# Designing a nanobody against H/ACA ribonucleoprotein complex subunit 2

The target is H/ACA ribonucleoprotein complex subunit 2 from rosids: MTGEPVNPKAYPLADAQLTTTILDLVQQAANYKQLKRELMKTLNRGISEFVVMAADTEPLEILLHLPLLAEDKNVPYVFVPSKQALGACGVTRPVIACSVTTNEGSQLKSQIQQLKDAIEKLLI

The starting nanobody, numbered sequentially along its chain, is: QVQLVESGGGLVQAGGSLRLSCAASGRTSDLYNMGWFRQAQGKEREFVATIFLPLGLTYYTNSVKGRFTISRDDATNTVYLQMNSLKPEDTAIYYCAAGEDYYDGPGREEDEYDYWGQGTQVTVSS

Predicted complex (target, then binder):
């Protein structure tokens, strides 16, 4: 495999197991219309449960306002290693960041909460 | 929605300088980036420069690096393109573009931008 290091500013970075769990939930969230790409809007409106970003984004600096905004709104955030895997949730082209949003009646509620708890442990 | 108005184009001698302005109005709070594209006669429109509004990061196509500078004035929602050391091959219609926070790429492709100005002609004479 590649030995290329991940940008250290992509903090926190999900390990392989957590990445698989994140991407599976992101795909399910897209199917339930709980995935939004308008990250500044969803964070500012308070409907974001957590934010996922691609650690291999070039340049990474175009994403670095998101950790700051998420911290301000008390929303968990995490990087995954590959934008290609994250982009599988896009229709016409890859996305480099997205947010899973709140829905009280969602079938995904418990899975979302479990993932938020796991992400928050990384941020300690 | 968002409207973009360019100004500052014109005729300039090779080696000269020109500053383009792009004023954004309307619902500008959702804009993530603003940039410049150009189209020379008979050619496809090409990326020139972009500025990412949250942190001010800038990116340029290779042929203009070191000669062009993109910048912004937060108070007036205006983005500028300072063009120095102009060459005849810089002759084109320059278009301002703005994108919302959809996070679909690094700002170098036309389809990452949601709003476009009408363009301003820049002509660089020998």
């Amino acid at each position: 495999m590649t030995g290329e290091p991940v940008n250290p500013k992509a903090y926190p970075l999900a390990d392989a197991q957590l990445t698989t769990t994140i991407l599976d939930l992101v795909q399910q969230a897209a199917n339930y219309k709980q995935l939004k790409r308008e990250l500044m809007k969803t964070l500012n409106r308070g409907i974001s449960e957590f934010v996922v970003m691609a650690a291999d984004t070039e340049p990474l600096e175009i994403l670095l306002h998101l950790p700051l905004l998420a911290e301000d709104k008390n929303v968990p955030y995490v990087f995954v290693p590959s934008k290609q895997a994250l982009g599988a949730c896009g229709v016409t082209r890859p996305v480099i960041a997205c947010s899973v949003t709140t829905n009280e009646g969602s079938q995904l509620k418990s899975q979302i909460q479990q993932l938020k708890d796991a992400i928050e442990k990384l941020l300690i | 929605q968002v409207q973009l108005v360019e100004s500052g184009g014109g005729l300039v001698q090779a080696g000269g300088s020109l500053r383009l302005s792009c004023a954004a109005s309307g619902r500008t709070s959702d804009l993530y980036n603003m940039g410049w594209f150009r189209q020379a006669q008979g050619k496809e429109r090409e990326f020139v420069a972009t500025i990412f509004l949250p942190l001010g990061l800038t990116y340029y196509t290779n042929s203009v690096k070191g000669r062009f500078t993109i910048s912004r004035d937060d108070a007036t929602n205006t983005v500028y393109l300072q063009m120095n050391s102009l060459k005849p091959e810089d002759t084109a219609i320059y278009y301002c573009a703005a994108g919302e926070d959809y996070y679909d790429g690094p700002g170098r492709e036309e389809d990452e931008y949601d709003y476009w100005g009408q363009g301003t002609q820049v002509t660089v004479s020998s």

All structures and effects on binding described here are computed predictions, not laboratory measurements.

## 1. Positions 101 and 104

The first mutant, D to E at position 101 and D to F at position 104, behaves in the model as a compromised binder. In the parent sequence, CDR3 residue D101 hydrogen-bonds to the backbone of target L39, M40 and K41, while D104 forms salt bridges with target R37 and R93. The mutant cannot be placed reliably. Glutamate may overshoot those backbone groups, and phenylalanine cannot form salt bridges, so either replacement could be responsible.

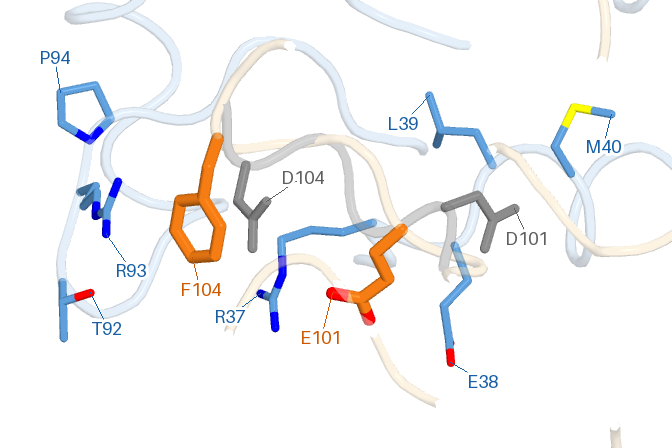
Binder positions 101 (D to E) and 104 (D to F) are shown with target R37, L39, M40 and R93, with old side chains gray, new ones orange and target residues blue. Each close-up shows one of several predicted models, with close polar atoms joined by dashes; the text follows the consensus of the predictions, so the two can differ.

## 2. Positions 54 and 55

With P to A at position 54 and L to Q at position 55 installed, the binder is predicted to be far inferior. Both original CDR2 residues rest against target H65, and L55 also touches target L64. No dependable pose emerges. Shrinking one nonpolar side chain and making its neighbor polar may weaken this patch together.

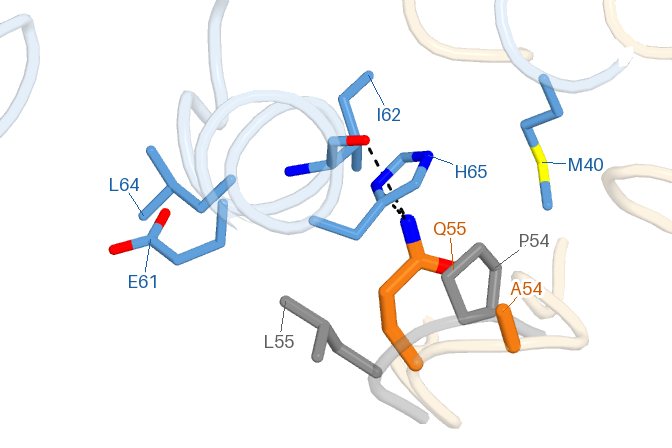
P to A at position 54 and L to Q at position 55 appear with target L64 and H65.

## 3. Positions 54 and 104

Replacing P with M at position 54 and D with E at position 104 likely makes the binder looser than the parent sequence. Methionine puts a long, flexible chain where proline met target H65. Glutamate keeps the charge that paired with target R37 and R93 but extends its reach. With the pose uncertain, neither can be singled out.

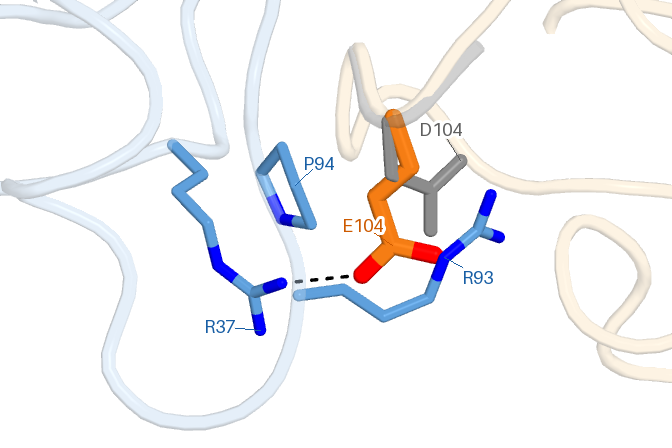
D to E at position 104 is shown beside target R37, R93 and P94.

## 4. Positions 52 and 104

The mutant with F to Y at position 52 and D to K at position 104 looks, in the model, like a worse binder than the parent sequence. Tyrosine adds a hydroxyl to the CDR2 ring that lies against target I62. Lysine brings positive charge to a position flanked by target R37 and R93. Repulsion is plausible, but there is no trustworthy pose to confirm it.

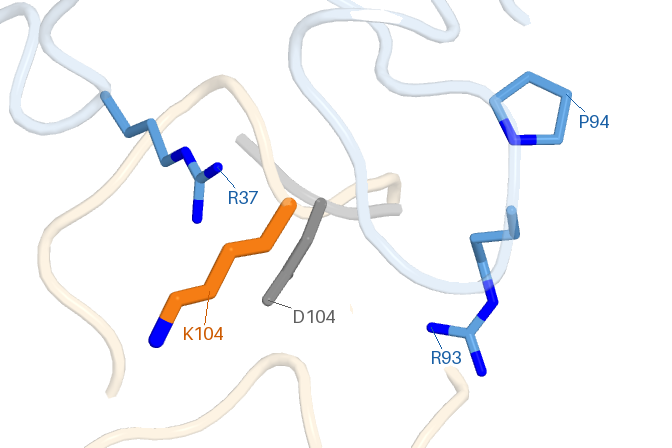
D to K at position 104 is drawn with target R37, R93 and P94.

## 5. Positions 54 and 112

If P to I at position 54 and E to D at position 112 are applied, predicted binding goes down. Isoleucine gives up the rigid ring that contacts target H65, and aspartate shortens a CDR3 side chain that only grazes target R93. The model again settles on no clear arrangement, so the starting design remains the parent sequence.

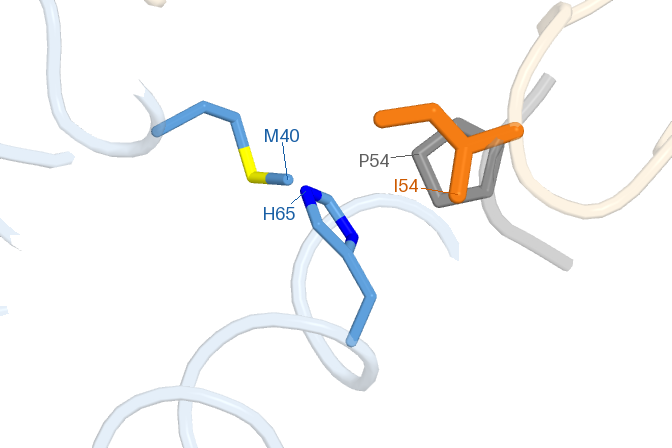
P to I at position 54 appears next to target M40 and H65.

## 6. Positions 106 and 112

The mutant with P to Y at position 106 and E to D at position 112 behaves in the model as a greatly improved binder. In CDR3, P106 only skims target E58 and I62, whereas Y106 packs against both and hydrogen-bonds to target K83. D112 turns a marginal contact with target R93 into a salt bridge.

The pose also shifts. Binder S29 gains a backbone hydrogen bond to target N44, and binder D30 switches its salt bridge from target K41 to R45. Binder Y32 loses its packing on target M40, and binder E100 approaches the like-charged target E38. The gain may reflect this whole rearrangement, and neither replacement can take the credit alone. This mutant becomes the parent sequence.

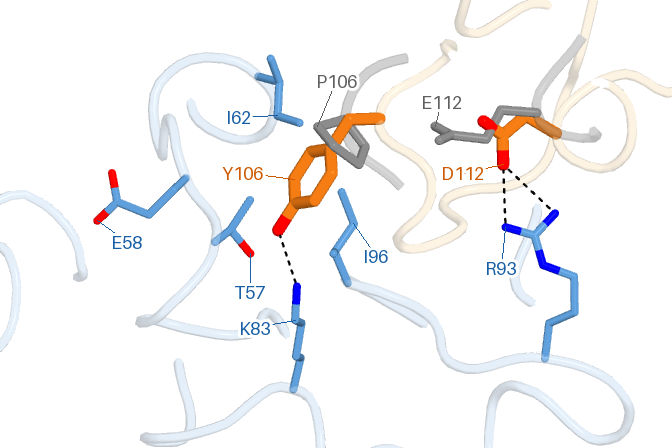
P to Y at position 106 and E to D at position 112 are shown with target E58, I62, K83 and R93.

## 7. Positions 29 and 55

With S to F at position 29 and L to G at position 55 installed, the binder is expected to be much inferior. CDR1 residue 29 loses its backbone hydrogen bond to target N44, and glycine gives up leucine's packing on target L64 and H65. The salt bridge from binder D30 to target R45 and the backbone bond from binder Y102 to target R37 also vanish. The bulky ring may unsettle CDR1, though the two effects are not separated here.

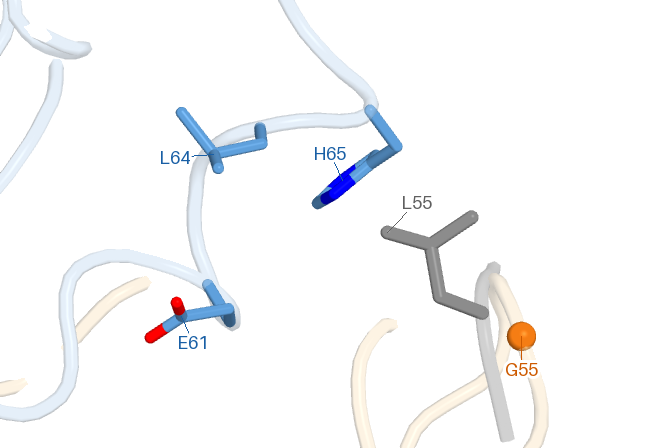
L to G at position 55 is drawn beside target E61, L64 and H65.

## 8. Positions 33 and 112

Replacing N with P at position 33 and D with E at position 112 likely makes the binder far looser. CDR1 residue N33 has no lasting target contact, but proline restricts the backbone and could distort the loop. Restoring glutamate changes the side chain that pairs with target R93. The pose becomes unreliable, leaving both explanations open.

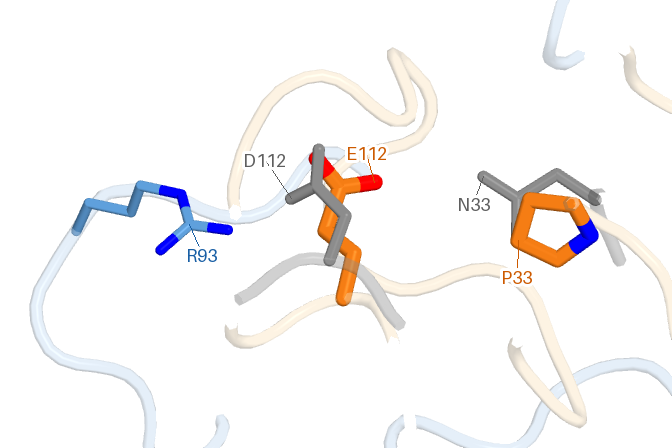
N to P at position 33 and D to E at position 112 appear with target R93.

## 9. Positions 100 and 104

The mutant with E to Q at position 100 and D to S at position 104 looks, in the model, like neither a better nor a worse binder. In CDR3, Q100 gives up a salt bridge with target K41 but removes a like charge beside target E38, and these effects may cancel. In the shifted pose, D104 lies against target K83 and P94. Serine loses the K83 contact but keeps the packing and backbone hydrogen bond with P94, suggesting that an acid is dispensable here in this pose. The parent sequence stays.

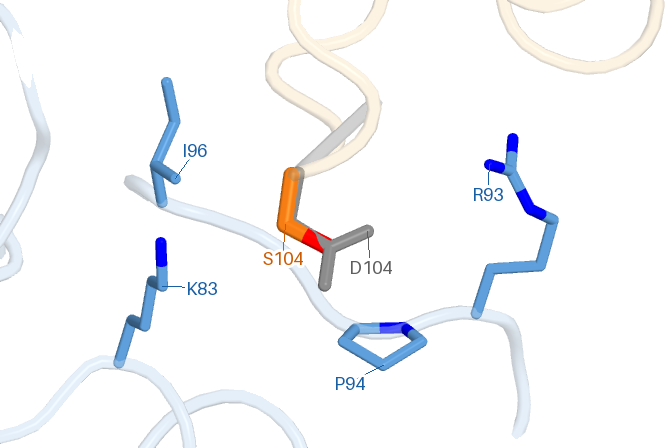
D to S at position 104 is shown with target K83, R93, P94 and I96.

## 10. Positions 32 and 108

If Y to F at position 32 and R to Y at position 108 are applied, predicted binding falls sharply. CDR1 residue Y32 hydrogen-bonds to the backbone of target I62 and packs against target H65. Phenylalanine lacks the hydroxyl and only brushes H65. Binder S29 and D30 also lose contacts, although binder D101 gains backbone partners in target L39 and M40. CDR3 position 108 has no stable target contact before or after, so the missing hydroxyl is the likelier cause, though unproven.

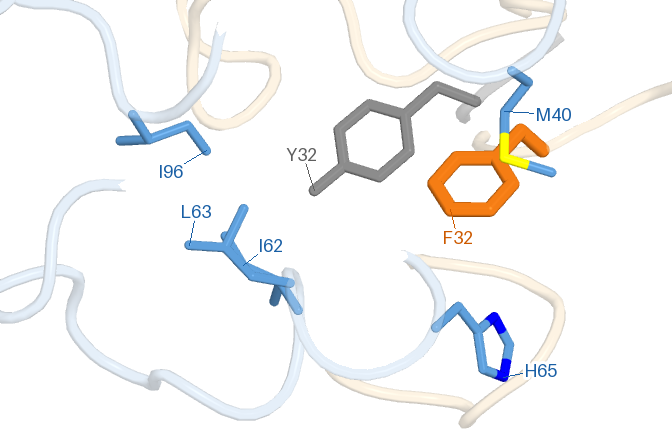
Y to F at position 32 is drawn with target M40, I62 and H65.

## 11. Positions 103 and 106

The mutant with Y to G at position 103 and Y to R at position 106 behaves in the model as a binder equivalent to the parent sequence. Glycine surrenders the CDR3 tyrosine's contacts with target R37, R93 and V95 but makes a backbone hydrogen bond to target I96, which binder Y102 loses. R106 keeps none of tyrosine's contacts with target E58, I62 and K83. The contacts do not explain why these losses cost so little. Neither replacement is kept.

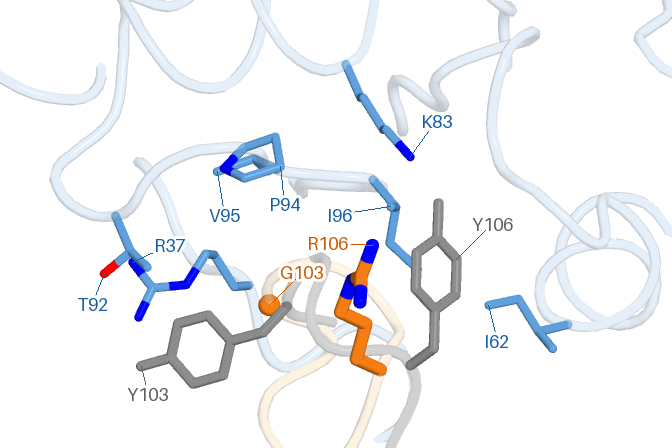
Y to G at position 103 and Y to R at position 106 appear with target R37, I62, K83, V95 and I96.

## 12. Positions 33 and 55

With N to Y at position 33 and L to G at position 55 installed, the binder is predicted to be superior. Position 33 has no persistent target contact in either form, and G55 loses the packing on target L64 and H65, so contacts cannot account for the gain. An effect on loop shape is possible. Because G55 also appears in mutant 7, that earlier loss more likely involves F29, alone or in combination. Both replacements enter the parent sequence.

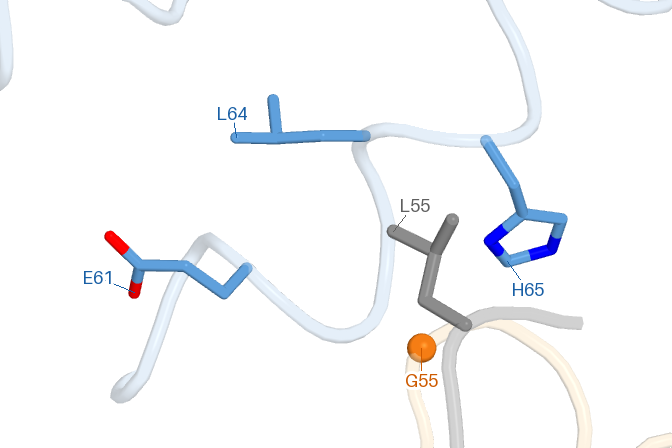
L to G at position 55 is shown near target E61, L64 and H65.

## 13. Positions 30 and 103

Replacing D with N at position 30 and Y with L at position 103 likely makes the binder neither tighter nor looser. CDR1 residue 30 stays against target K41 and trades its salt bridge with target R45 for a hydrogen bond to target N44. L103 loses the hydrogen bond to target R37 but still packs on R37 and R93, whose long side chains offer nonpolar surface. These look like roughly even exchanges, and the parent sequence is unchanged.

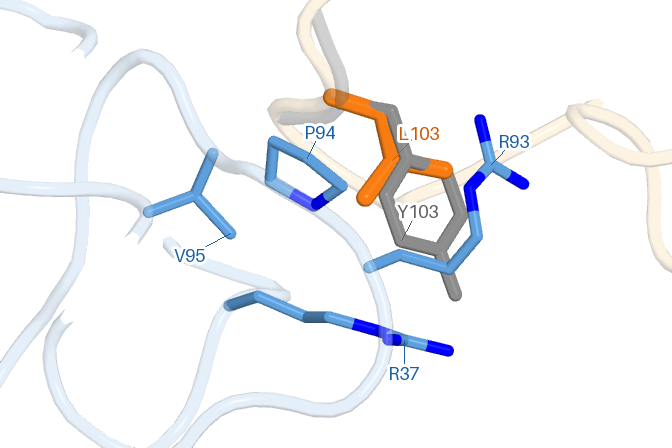
Y to L at position 103 is drawn with target R37 and R93.

## 14. Positions 32 and 103

The mutant with Y to L at position 32 and Y to E at position 103 looks, in the model, like a much worse binder than the parent sequence. L32 loses the hydrogen bond to the backbone of target I62 and hardly reaches target H65. E103 forms salt bridges with target R37 and R93, yet the design still suffers. Position 103 tolerates glycine and leucine, and mutant 10 also removes Y32, so suspicion falls mainly on position 32.

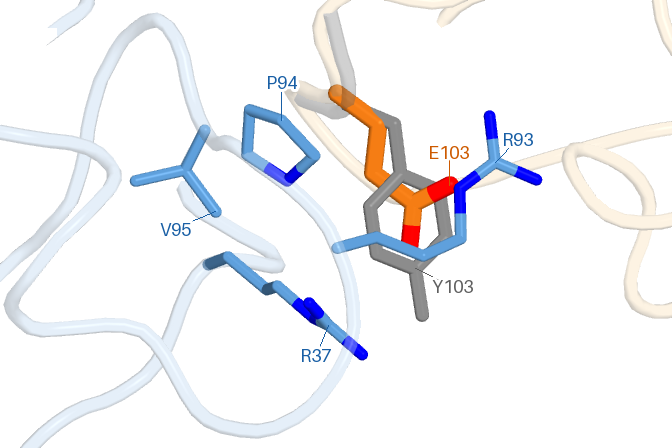
Y to E at position 103 appears beside target R37 and R93.

## 15. Positions 29 and 103

If S to K at position 29 and Y to F at position 103 are applied, predicted binding stays about flat. Unlike phenylalanine in mutant 7, K29 preserves the backbone hydrogen bond to target N44, and it adds packing there. Binder D30 swaps its salt bridge with target R45 for a hydrogen bond to N44. F103 still lies against target R37 and R93, suggesting that the hydroxyl adds little. The parent sequence is retained.

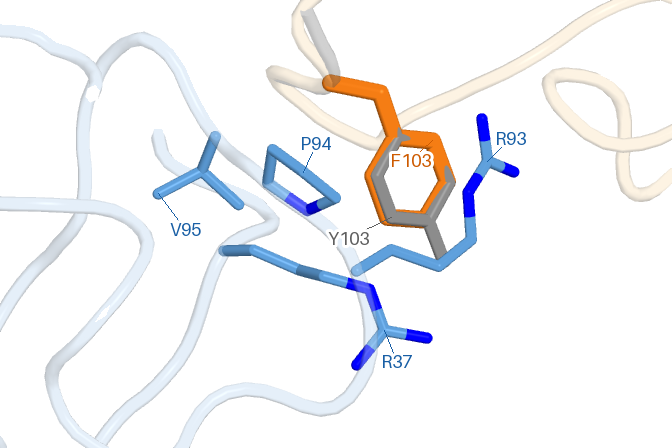
Y to F at position 103 is shown with target R37 and R93.

## 16. Positions 54 and 106

The mutant with P to A at position 54 and Y to P at position 106 behaves in the model as a roughly equivalent binder and is not carried forward. A54 still packs against target H65, so alanine is tolerated in this background. P106 loses the contacts with target E58, I62 and K83. As in mutant 11, Y106 appears dispensable. That points toward D112 in the gain of mutant 6, although D112 brings no rescue alongside I54 in mutant 5.

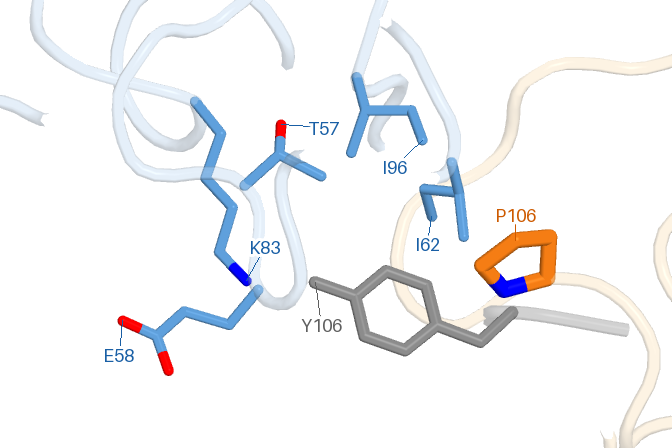
Y to P at position 106 is drawn with target E58, I62 and K83.

## The resulting design

The best design is mutant 12, predicted to bind far better than the start. It carries N to Y at position 33, L to G at position 55, P to Y at position 106 and E to D at position 112.

Its sequence is: QVQLVESGGGLVQAGGSLRLSCAASGRTSDLYYMGWFRQAQGKEREFVATIFLPGGLTYYTNSVKGRFTISRDDATNTVYLQMNSLKPEDTAIYYCAAGEDYYDGYGREEDDYDYWGQGTQVTVSS

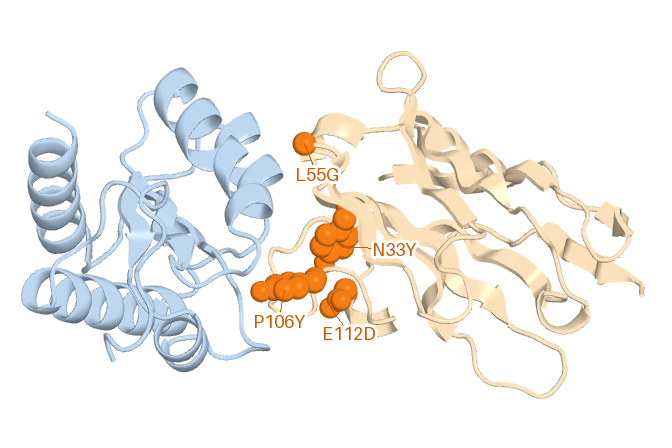
The whole final complex shows the target in pale blue and the binder in pale orange, with side chains that differ from the start as orange spheres.

## What this target wants from a binder

The predictions favor an aromatic side chain against the largely nonpolar patch formed by target L39, M40, L63, H65, L66, I96 and A97. Binder Y103 fills this role at the start and Y102 in the confidently modelled final interface, where it also hydrogen-bonds to target H65 and the backbone of target R37 and I96. Y102 is never replaced, so its importance is inferred from its contacts.

Beside it, the predictions favor tyrosine at binder position 32, with a ring for target H65 and a hydroxyl for the backbone of target I62. Binder F52 and P54 add nonpolar packing on the same two residues.

Around this core, acidic binder residues meet basic target residues: D30 with R45, E100 with K41, D101 with R37, D104 with K83 and D112 with R93. The short aspartate at position 112 appears preferable, whereas positions 30, 100 and 104 accept neutral polar side chains in the final pose. Positions 103 and 106 tolerate considerable change, and position 55 needs no side chain when paired with Y33.

The predictions argue against removing Y32 and, more tentatively, against phenylalanine at position 29 or proline at position 33. Each of these is tested only alongside a second replacement, so the warnings remain inferences.